# Reshaping a nanobody's interface with an Hpt domain

The target is an Hpt domain-containing protein from Flavobacteriaceae, possibly one domain of it: MTEQPNLEYINQLSGDDMDFKQQFITILKEEFPLEKEVYYDHVENARLKQTADIVHKIKHKFNILGLHNSYEVAVRYEKELLEGRTHSETEFKSILKKVETYLDII

The starting binder is a nanobody (VHH) of 117 residues: EVQLVESGGGLVQPGGSLRLSCAASGGTSGSYAMGWFRQAPGKEREFVAAIEVPYGLKAYADSVKGRFTISADNSKNTAYLQMNSLKPEDTAVYYCAKYYPGRSKDWGQGTLVTVSS

Here is the predicted structure of the unmutated complex.
Amino acid sequence: MTEQPNLEYINQLSGDDMDFKQQFITILKEEFPLEKEVYYDHVENARLKQTADIVHKIKHKFNILGLHNSYEVAVRYEKELLEGRTHSETEFKSILKKVETYLDII
Amino acid sequence: EVQLVESGGGLVQPGGSLRLSCAASGGTSGSYAMGWFRQAPGKEREFVAAIEVPYGLKAYADSVKGRFTISADNSKNTAYLQMNSLKPEDTAVYYCAKYYPGRSKDWGQGTLVTVSS
């Protein structure tokens, strides 16, 4: 089965505290679109090191959302970017779309 | 690789206070949390409180809200649980836990809190 984003980690932390859960989700909903915009701006301007920096930040949200294989894709992509390569770019962008879609429906 | 050492347990009268500490060694950068669970004799281990990194958000079980406060000192890799207005039903072994996304919790050995006249 293809891995799917989920709230298992956030639920594990929150217990029954719904205010905590809502605050965490709100932070993700607010930050992810801004980080995504920065990513595309750096990609469009071929700023490979700056792209690696924003990929580094974004990948932690993949883990928070239970996308552990996607986190590893981001780790590889970050390394590629620091070495002047972009082999994982298309795969990373597809993960960004998956996360965007999920955050819109929760 | 993450080792957790709890301290601060003891015997206290109802209405009293205790402060628990949990010192962690090791760990990684990124997102994680530290928290407290407790287990009374013959009962299942239950969630008490957690504080997460990097945002500093805090979660509490309903039974301890307003009485317990979780905090952290990141420079010492330590979490604290201030327990005020203690009741006999708070009697339990208190376990510190450290959470990483996608990993099993790491646990300390526990510290006993007894609230009794």
């Amino acid at each position: 089965m293809t891995e799917q984003p989920n709230l298992e980690y956030i639920n594990q932390l929150s217990g029954d505290d719904m205010d905590f859960k809502q605050q965490f989700i709100t932070i993700l909903k607010e930050e992810f679109p801004l980080e995504k915009e920065v990513y595309y701006d750096h990609v469009e301007n071929a700023r490979l090191k700056q792209t690696a920096d924003i990929v580094h930040k974004i990948k932690h949200k993949f883990n928070i959302l239970g996308l552990h294989n996607s986190y590893e894709v981001a780790v590889r992509y970050e390394k590629e970017l620091l070495e002047g390569r972009t082999h994982s770019e298309t795969e990373f962008k597809s993960i960004l779309k998956k996360v965007e879609t999920y955050l819109d429906i929760i | 690789e993450v080792q957790l050492v709890e301290s601060g347990g003891g015997l206290v009268q109802p209405g009293g206070s205790l402060r628990l500490s949990c010192a962690a060694s090791g760990g990684t950068s990124g997102s994680y949390a530290m928290g407290w669970f407790r287990q009374a004799p013959g009962k299942e281990r239950e969630f008490v409180a957690a504080i997460e990194v990097p945002y500093g958000l805090k979660a509490y079980a309903d039974s301890v809200k307003g009485r317990f406060t979780i905090s952290a000192d990141n420079s010492k890799n330590t979490a604290y649980l201030q327990m005020n207005s203690l009741k006999p039903e708070d009697t339990a072994v208190y376990y510190c836990a450290k959470y990483y996304p996608g990993r099993s919790k790491d646990w300390g050995q526990g510290t006993l809190v007894t609230v009794s006249s």

The site is mostly helical. It combines the target's hydrophobic Leu13, Phe20, Phe24, Ile27 and Ile64 with its aromatic Tyr9 and polar residues such as Gln12, Asp17 and Glu31. All three of the nanobody's binding loops, CDR1, CDR2 and CDR3, reach it. Residues are numbered sequentially along each chain, without an antibody numbering scheme.

Every structure and every effect on binding described here is computed, not measured. Each trial changes the binder and is compared with the template, the best design up to that point.

## CDR1 and CDR3 near the target's Tyr9 and Leu13

Trial 1, Ala33→Asn in CDR1, is predicted to be severely damaging. The alanine's methyl group rests against the target's Leu13, whereas the asparagine variant yields no reliable model of the complex. A larger, polar side chain probably fits poorly against this hydrophobic neighbor.

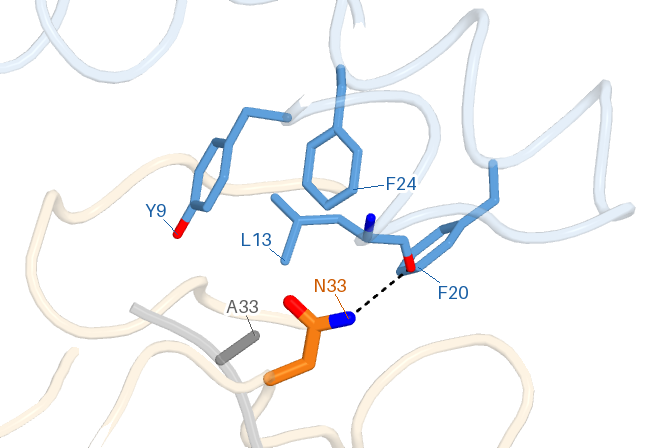
Ala33→Asn near the target's Tyr9, Leu13, Phe20 and Phe24, with the old side chain gray, the new one orange and target residues blue. In every panel, a dashed line is a polar contact in that particular model; the text follows the consensus of the predictions, so the two can differ.

Trial 2 pairs Tyr32→Ser in CDR1 with Lys105→Arg in CDR3, and comes out behind in the prediction. Position 32 only grazes the target's Tyr9, before and after. Lys105 lies against the target's Gln12, but arginine, despite having the same charge, finds no lasting partner. The binder's Ser31 also loses touch with the target's Ile64. These losses may explain the decline, though either change could be responsible.

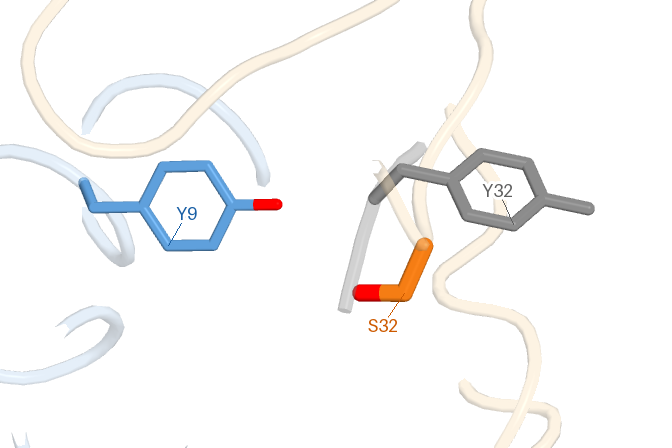
Tyr32→Ser beside the target's Tyr9.

In trial 3, Tyr99→Trp in CDR3 is predicted to be advantageous. The tyrosine meets the target's Gln12 and Leu13, while the tryptophan meets Tyr9 and Leu13. Its broader ring system plausibly covers this aromatic and aliphatic patch better. In addition, the binder's Ala33 gains a backbone hydrogen bond with the target's Tyr9, and its Pro101 reaches the target's Ile64. Trp99 enters the template.

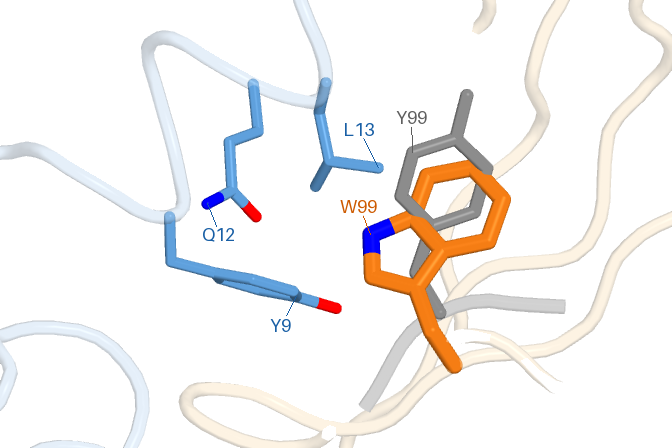
Tyr99→Trp with the target's Tyr9, Gln12 and Leu13.

## CDR2 around the target's Phe20 and Phe24, and the middle of CDR3

Leu57→Asn in CDR2, trial 4, comes out far behind in the prediction. The leucine nestles among the target's Phe20, Gln23, Phe24 and Ile27; with asparagine, the binder cannot be placed with confidence. The two side chains are similar in size, so polarity is the likely problem: an amide gives up its hydrogen bonds to water and gets little back from this oily surface.

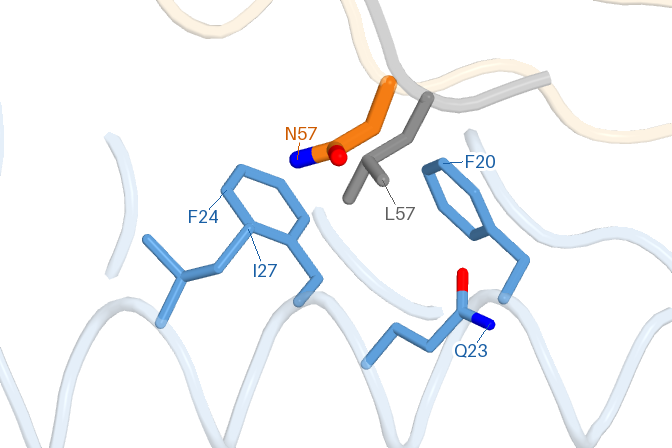
Leu57→Asn among the target's Phe20, Gln23, Phe24 and Ile27.

Trial 5 makes Pro101→Thr and Gly102→Ile in CDR3, a combination predicted to be highly damaging. In the template, Pro101 contacts the target's Tyr9, Asn63 and Ile64, and Gly102 brushes its His68. The variant has no dependable binding geometry. Proline restricts the backbone and glycine permits unusual turns, so replacing both with β-branched residues may distort the loop.

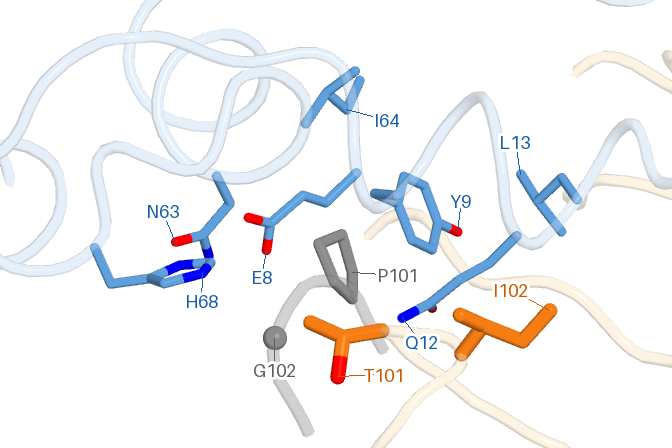
Pro101→Thr and Gly102→Ile, laid onto the earlier design's pose, near the target's Tyr9, Asn63, Ile64 and His68.

With Tyr55→Phe and Leu57→Phe in CDR2, trial 6 falls far behind in the prediction. Tyr55 lies across the target's Phe24, Ile27 and Glu31 and hydrogen-bonds to its Glu31 and Lys61. Phenylalanine lacks the hydroxyl for such bonds, and a ring at 57 may crowd the space that leucine fills. No convincing complex emerges to separate these possibilities.

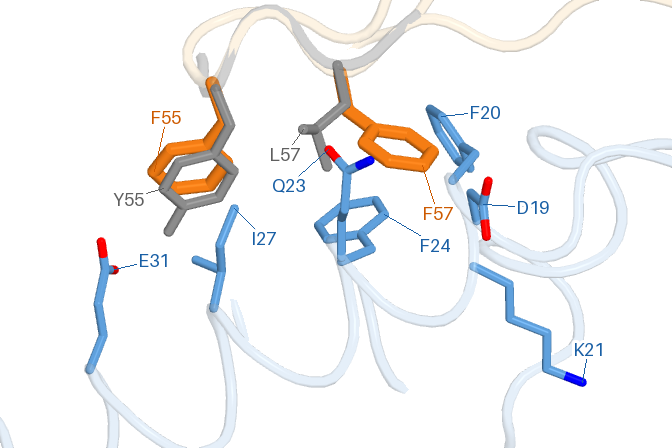
Tyr55→Phe and Leu57→Phe, laid onto the earlier design's pose, with the target's Phe20, Phe24, Ile27 and Glu31.

Trial 7 introduces Ala59→Met in CDR2 and is predicted to be very damaging. Alanine sits against the target's Asp17 and Phe20. Methionine touches Phe20 and Phe24 instead, and the whole binder docks differently. The longer side chain probably cannot fit the original arrangement, and its new hydrophobic contact does not compensate.

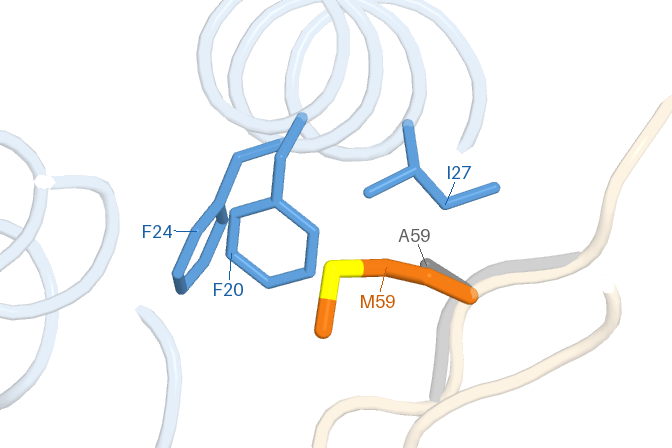
Ala59→Met, with the old binder laid onto the new pose, beside the target's Phe20, Phe24 and Ile27.

In trial 8, Lys58→Gly and Ala59→Gly together come out a long way behind in the prediction. Position 58 has only marginal contact either way, while position 59 goes from resting on the target's Asp17 and Phe20 to merely skimming them and Leu13. The binder's Ala33 and Phe47 gain contacts, but its Glu52 loses the target's Phe20 and its Pro101 loses Ile64. The missing methyl group may matter, and two adjacent glycines may also loosen the backbone.

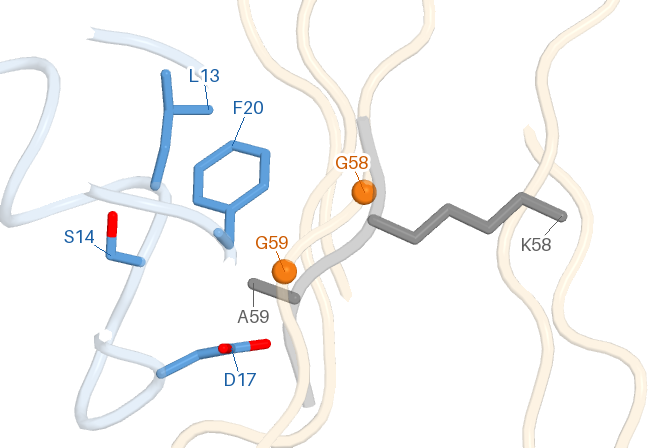
Lys58→Gly and Ala59→Gly near the target's Leu13, Ser14, Asp17 and Phe20.

Trial 9, Glu52→Tyr in CDR2, comes out ahead in the prediction. The glutamate holds a negative charge against the target's Phe20 and Phe24, which offer it no countercharge. Tyrosine keeps Phe24 and, in place of Phe20, reaches the target's Tyr9, Leu13 and Ile64. The binder's framework Phe47 also settles against the target's Leu13, Ser14 and Gly15. This better match to a hydrophobic surface seems to outweigh two losses: the binder's Ser31 leaves the target's Ile64, and its Tyr55 no longer bonds to the target's Lys61. Tyr52 is carried forward.

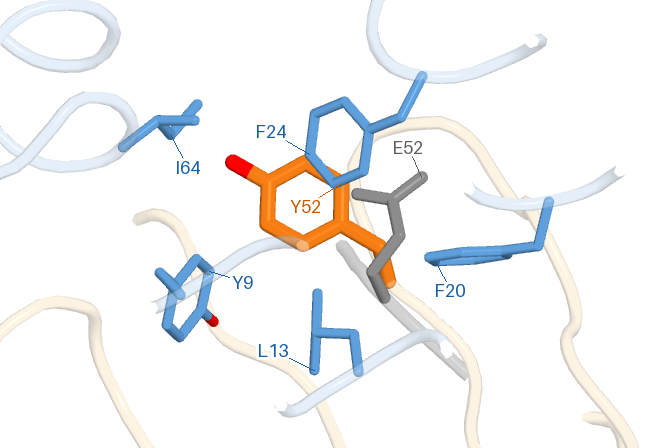
Glu52→Tyr among the target's Tyr9, Leu13, Phe20, Phe24 and Ile64.

## CDR3 between the target's Tyr9 and His68

Trial 10 combines Lys58→Thr in CDR2 with Pro101→Met in CDR3 and is predicted to be strongly damaging. In the template, Lys58 scarcely reaches the target's Asp17 and Phe20, whereas Pro101 fits against its Tyr9, Asn63 and Ile64. The variant's placement is too uncertain to read. The proline has more contacts to lose, but this pair alone cannot assign the blame.

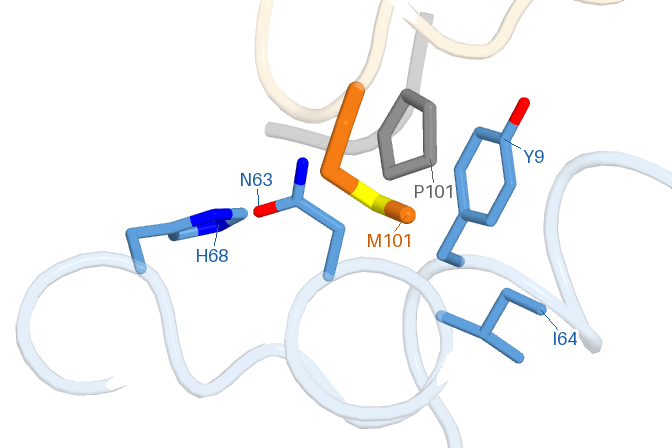
Pro101→Met with the target's Tyr9, Asn63, Ile64 and His68.

Pro101→Met by itself, in trial 11, also comes out far behind in the prediction. Again no reliable complex replaces the proline's contacts, so this change is enough to cause the drop without Thr58. With glycine next door, removing the proline ring may leave the loop too flexible.

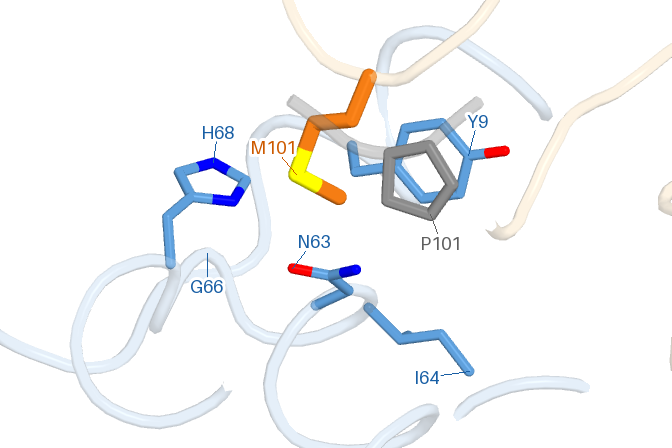
Pro101→Met near the target's Tyr9, Asn63, Ile64, Gly66 and His68.

Trial 12 couples Pro101→Met with Gly102→Ser, and the pair is predicted to be advantageous. Position 101 moves from the target's Tyr9, Asn63 and Ile64 to its His68. Where Gly102 only brushes His68, Ser102 lies against the target's Glu8 and Tyr9, hydrogen-bonds to Glu8 and makes a backbone hydrogen bond with its Gln12. The binder's Ser31 gains the target's His60, and its Trp99 gains Gln12.

Serine is the only difference from trial 11, so it rescues the methionine variant, perhaps by anchoring the loop in a new position. Whether it would help beside proline is untested. Both changes join the template.

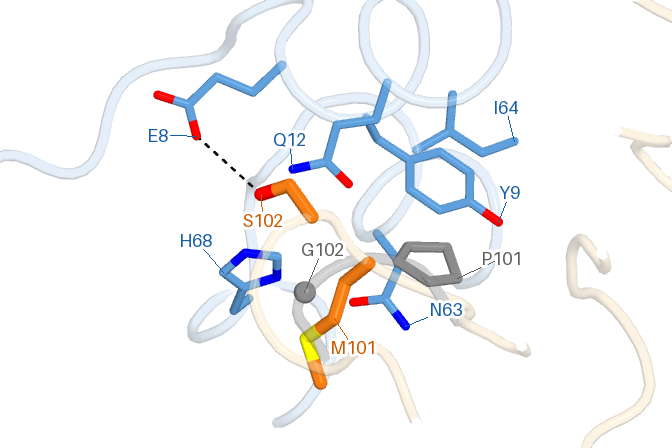
Pro101→Met and Gly102→Ser with the target's Glu8, Tyr9, Gln12, Asn63, Ile64 and His68.

## CDR1 near the target's His60 and Leu13, and position 103

In trial 13, Ser31→His in CDR1 is predicted to be tolerated, finishing about level with the template. Histidine keeps the serine's contact with the target's His60 and adds a hydrogen bond to it, while the binder's Leu57 picks up the target's Ile27. These extra contacts bring no evident gain, possibly because the new bond only replaces one to water. The template keeps serine.

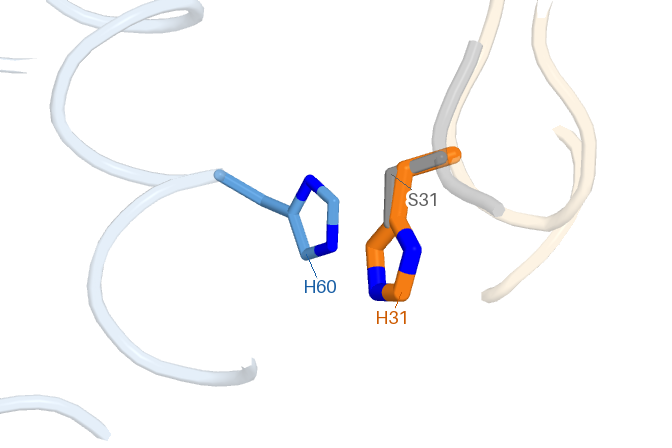
Ser31→His beside the target's His60.

Tyr32→His and Ala33→Leu, the CDR1 changes of trial 14, come out far behind in the prediction. Tyr32 has just a glancing contact with the target's Tyr9, while Ala33 touches its Leu13 and makes a backbone hydrogen bond with Tyr9. The variant gives no trustworthy structure. Since both polar asparagine and nonpolar leucine at 33 accompany large losses, space may be the constraint, although His32 could contribute here.

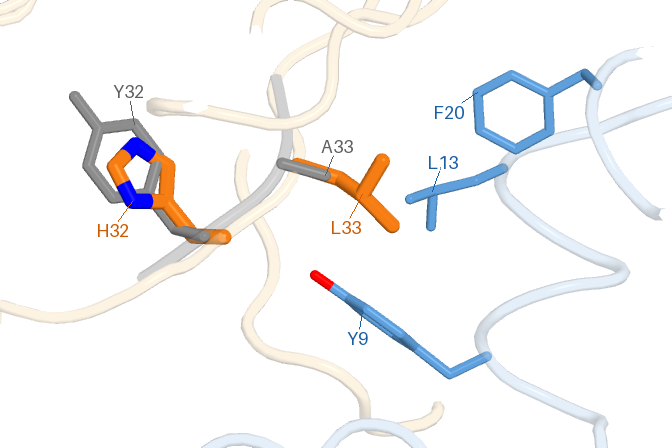
Tyr32→His and Ala33→Leu, laid onto the earlier design's pose, near the target's Tyr9, Leu13 and Phe20.

Trial 15 brings together Ser31→Val in CDR1 and Arg103→Ser in CDR3, and comes out ahead in the prediction. Valine, like the serine it replaces, leans on the target's His60, now with a nonpolar surface. Position 103 gives up a salt bridge with the target's Glu8 for a faint touch on its His68. The contacts do not explain the gain, and neither change can be credited alone. Both pass into the template.

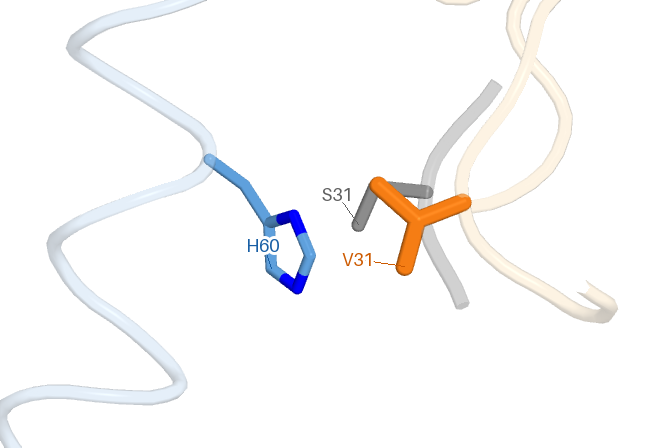
Ser31→Val beside the target's His60.

## Across the three loops

Trial 16, with Tyr55→Asn in CDR2 and Ser102→Gly in CDR3, is predicted to be severely damaging. Tyr55 covers the target's Phe24 and Ile27 and hydrogen-bonds to its Glu31, a reach that the short asparagine probably cannot match. Ser102 engages the target's Glu8, Tyr9 and Gln12, and reverting it restores the Met101–Gly102 pair of trial 11. Either loss could explain why no credible complex is found.

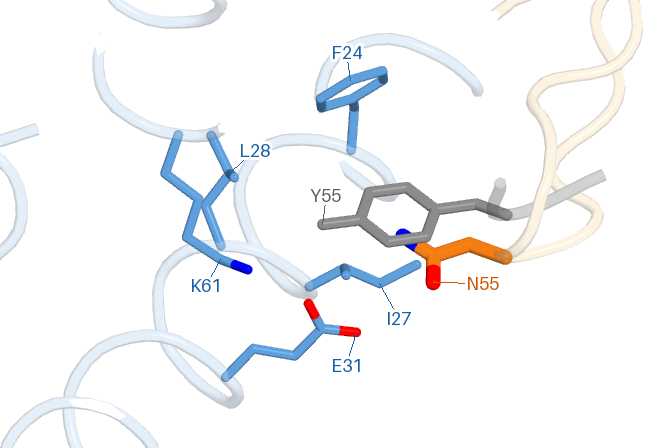
Tyr55→Asn near the target's Phe24, Ile27, Leu28, Glu31 and Lys61.

For trial 17, Leu57→Ala in CDR2 and Ser102→Asp in CDR3 leave the design far behind in the prediction. Alanine would fill little of the leucine's space against the target's Phe20, Gln23 and Phe24. Aspartate would bring a negative charge to where serine meets the target's acidic Glu8. With the variant's position unresolved, both explanations remain inferences.

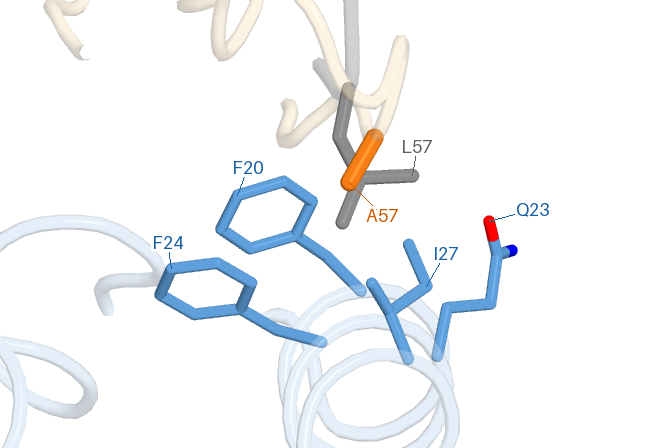
Leu57→Ala with the target's Phe20, Gln23, Phe24 and Ile27.

Trial 18 joins Ala33→Phe in CDR1 to Tyr52→Phe in CDR2 and is predicted to be highly damaging. Ala33 and Tyr52 both touch the target's Leu13, and Tyr52 also meets its Tyr9, Phe24 and Ile64. The variant cannot be docked with confidence. Crowding at 33 would fit the earlier trials there, but the loss of the hydroxyl at 52 is never tested separately.

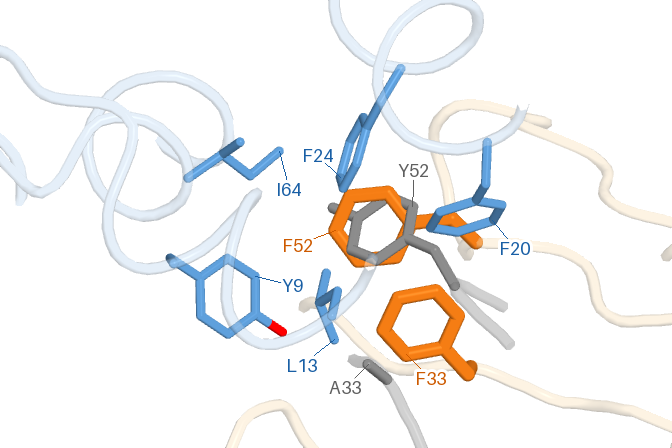
Ala33→Phe and Tyr52→Phe among the target's Tyr9, Leu13, Phe20, Phe24 and Ile64.

## The resulting interface

The best design overall is the template from trial 15: EVQLVESGGGLVQPGGSLRLSCAASGGTSGVYAMGWFRQAPGKEREFVAAIYVPYGLKAYADSVKGRFTISADNSKNTAYLQMNSLKPEDTAVYYCAKWYMSSSKDWGQGTLVTVSS

It carries Ser31→Val, Glu52→Tyr, Tyr99→Trp, Pro101→Met, Gly102→Ser and Arg103→Ser. It comes out far ahead of the starting binder in the prediction, and its interface is modelled with confidence.

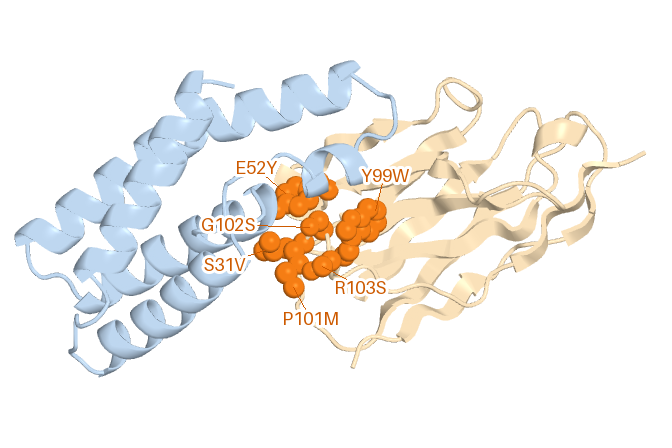
The whole final complex, with the target pale blue, the binder pale orange and the side chains that differ from the start as orange spheres.

## What this target wants from a binder

The predictions favor large aromatic side chains over the target's Tyr9 and Leu13. The binder's Trp99 and Tyr52 cover both, and each is advantageous as a single change. Along the target's Phe20, Phe24 and Ile27, they favor a medium-sized hydrophobe at binder position 57 and keeping Tyr55, which also hydrogen-bonds to the target's Glu31, although Tyr55 is only ever changed in pairs. The framework contributes too, with Phe47 on the target's Leu13 to Gly15, Tyr60 making a backbone hydrogen bond with its Asp17, and Lys65 forming a salt bridge with the same aspartate.

Binder positions 33 and 59 appear to need the small side chain of alanine. In CDR3, Met101 is favored only in company with Ser102, a small, uncharged polar residue by the target's Glu8, Tyr9 and Gln12. Position 31 is more permissive, and the salt bridge from Arg103 appears dispensable, at least alongside Val31.

The predictions argue against extra bulk at 33 or 59, an acid at 52, a polar amide at 57, consecutive glycines at 58 and 59, and methionine at 101 with glycine at 102.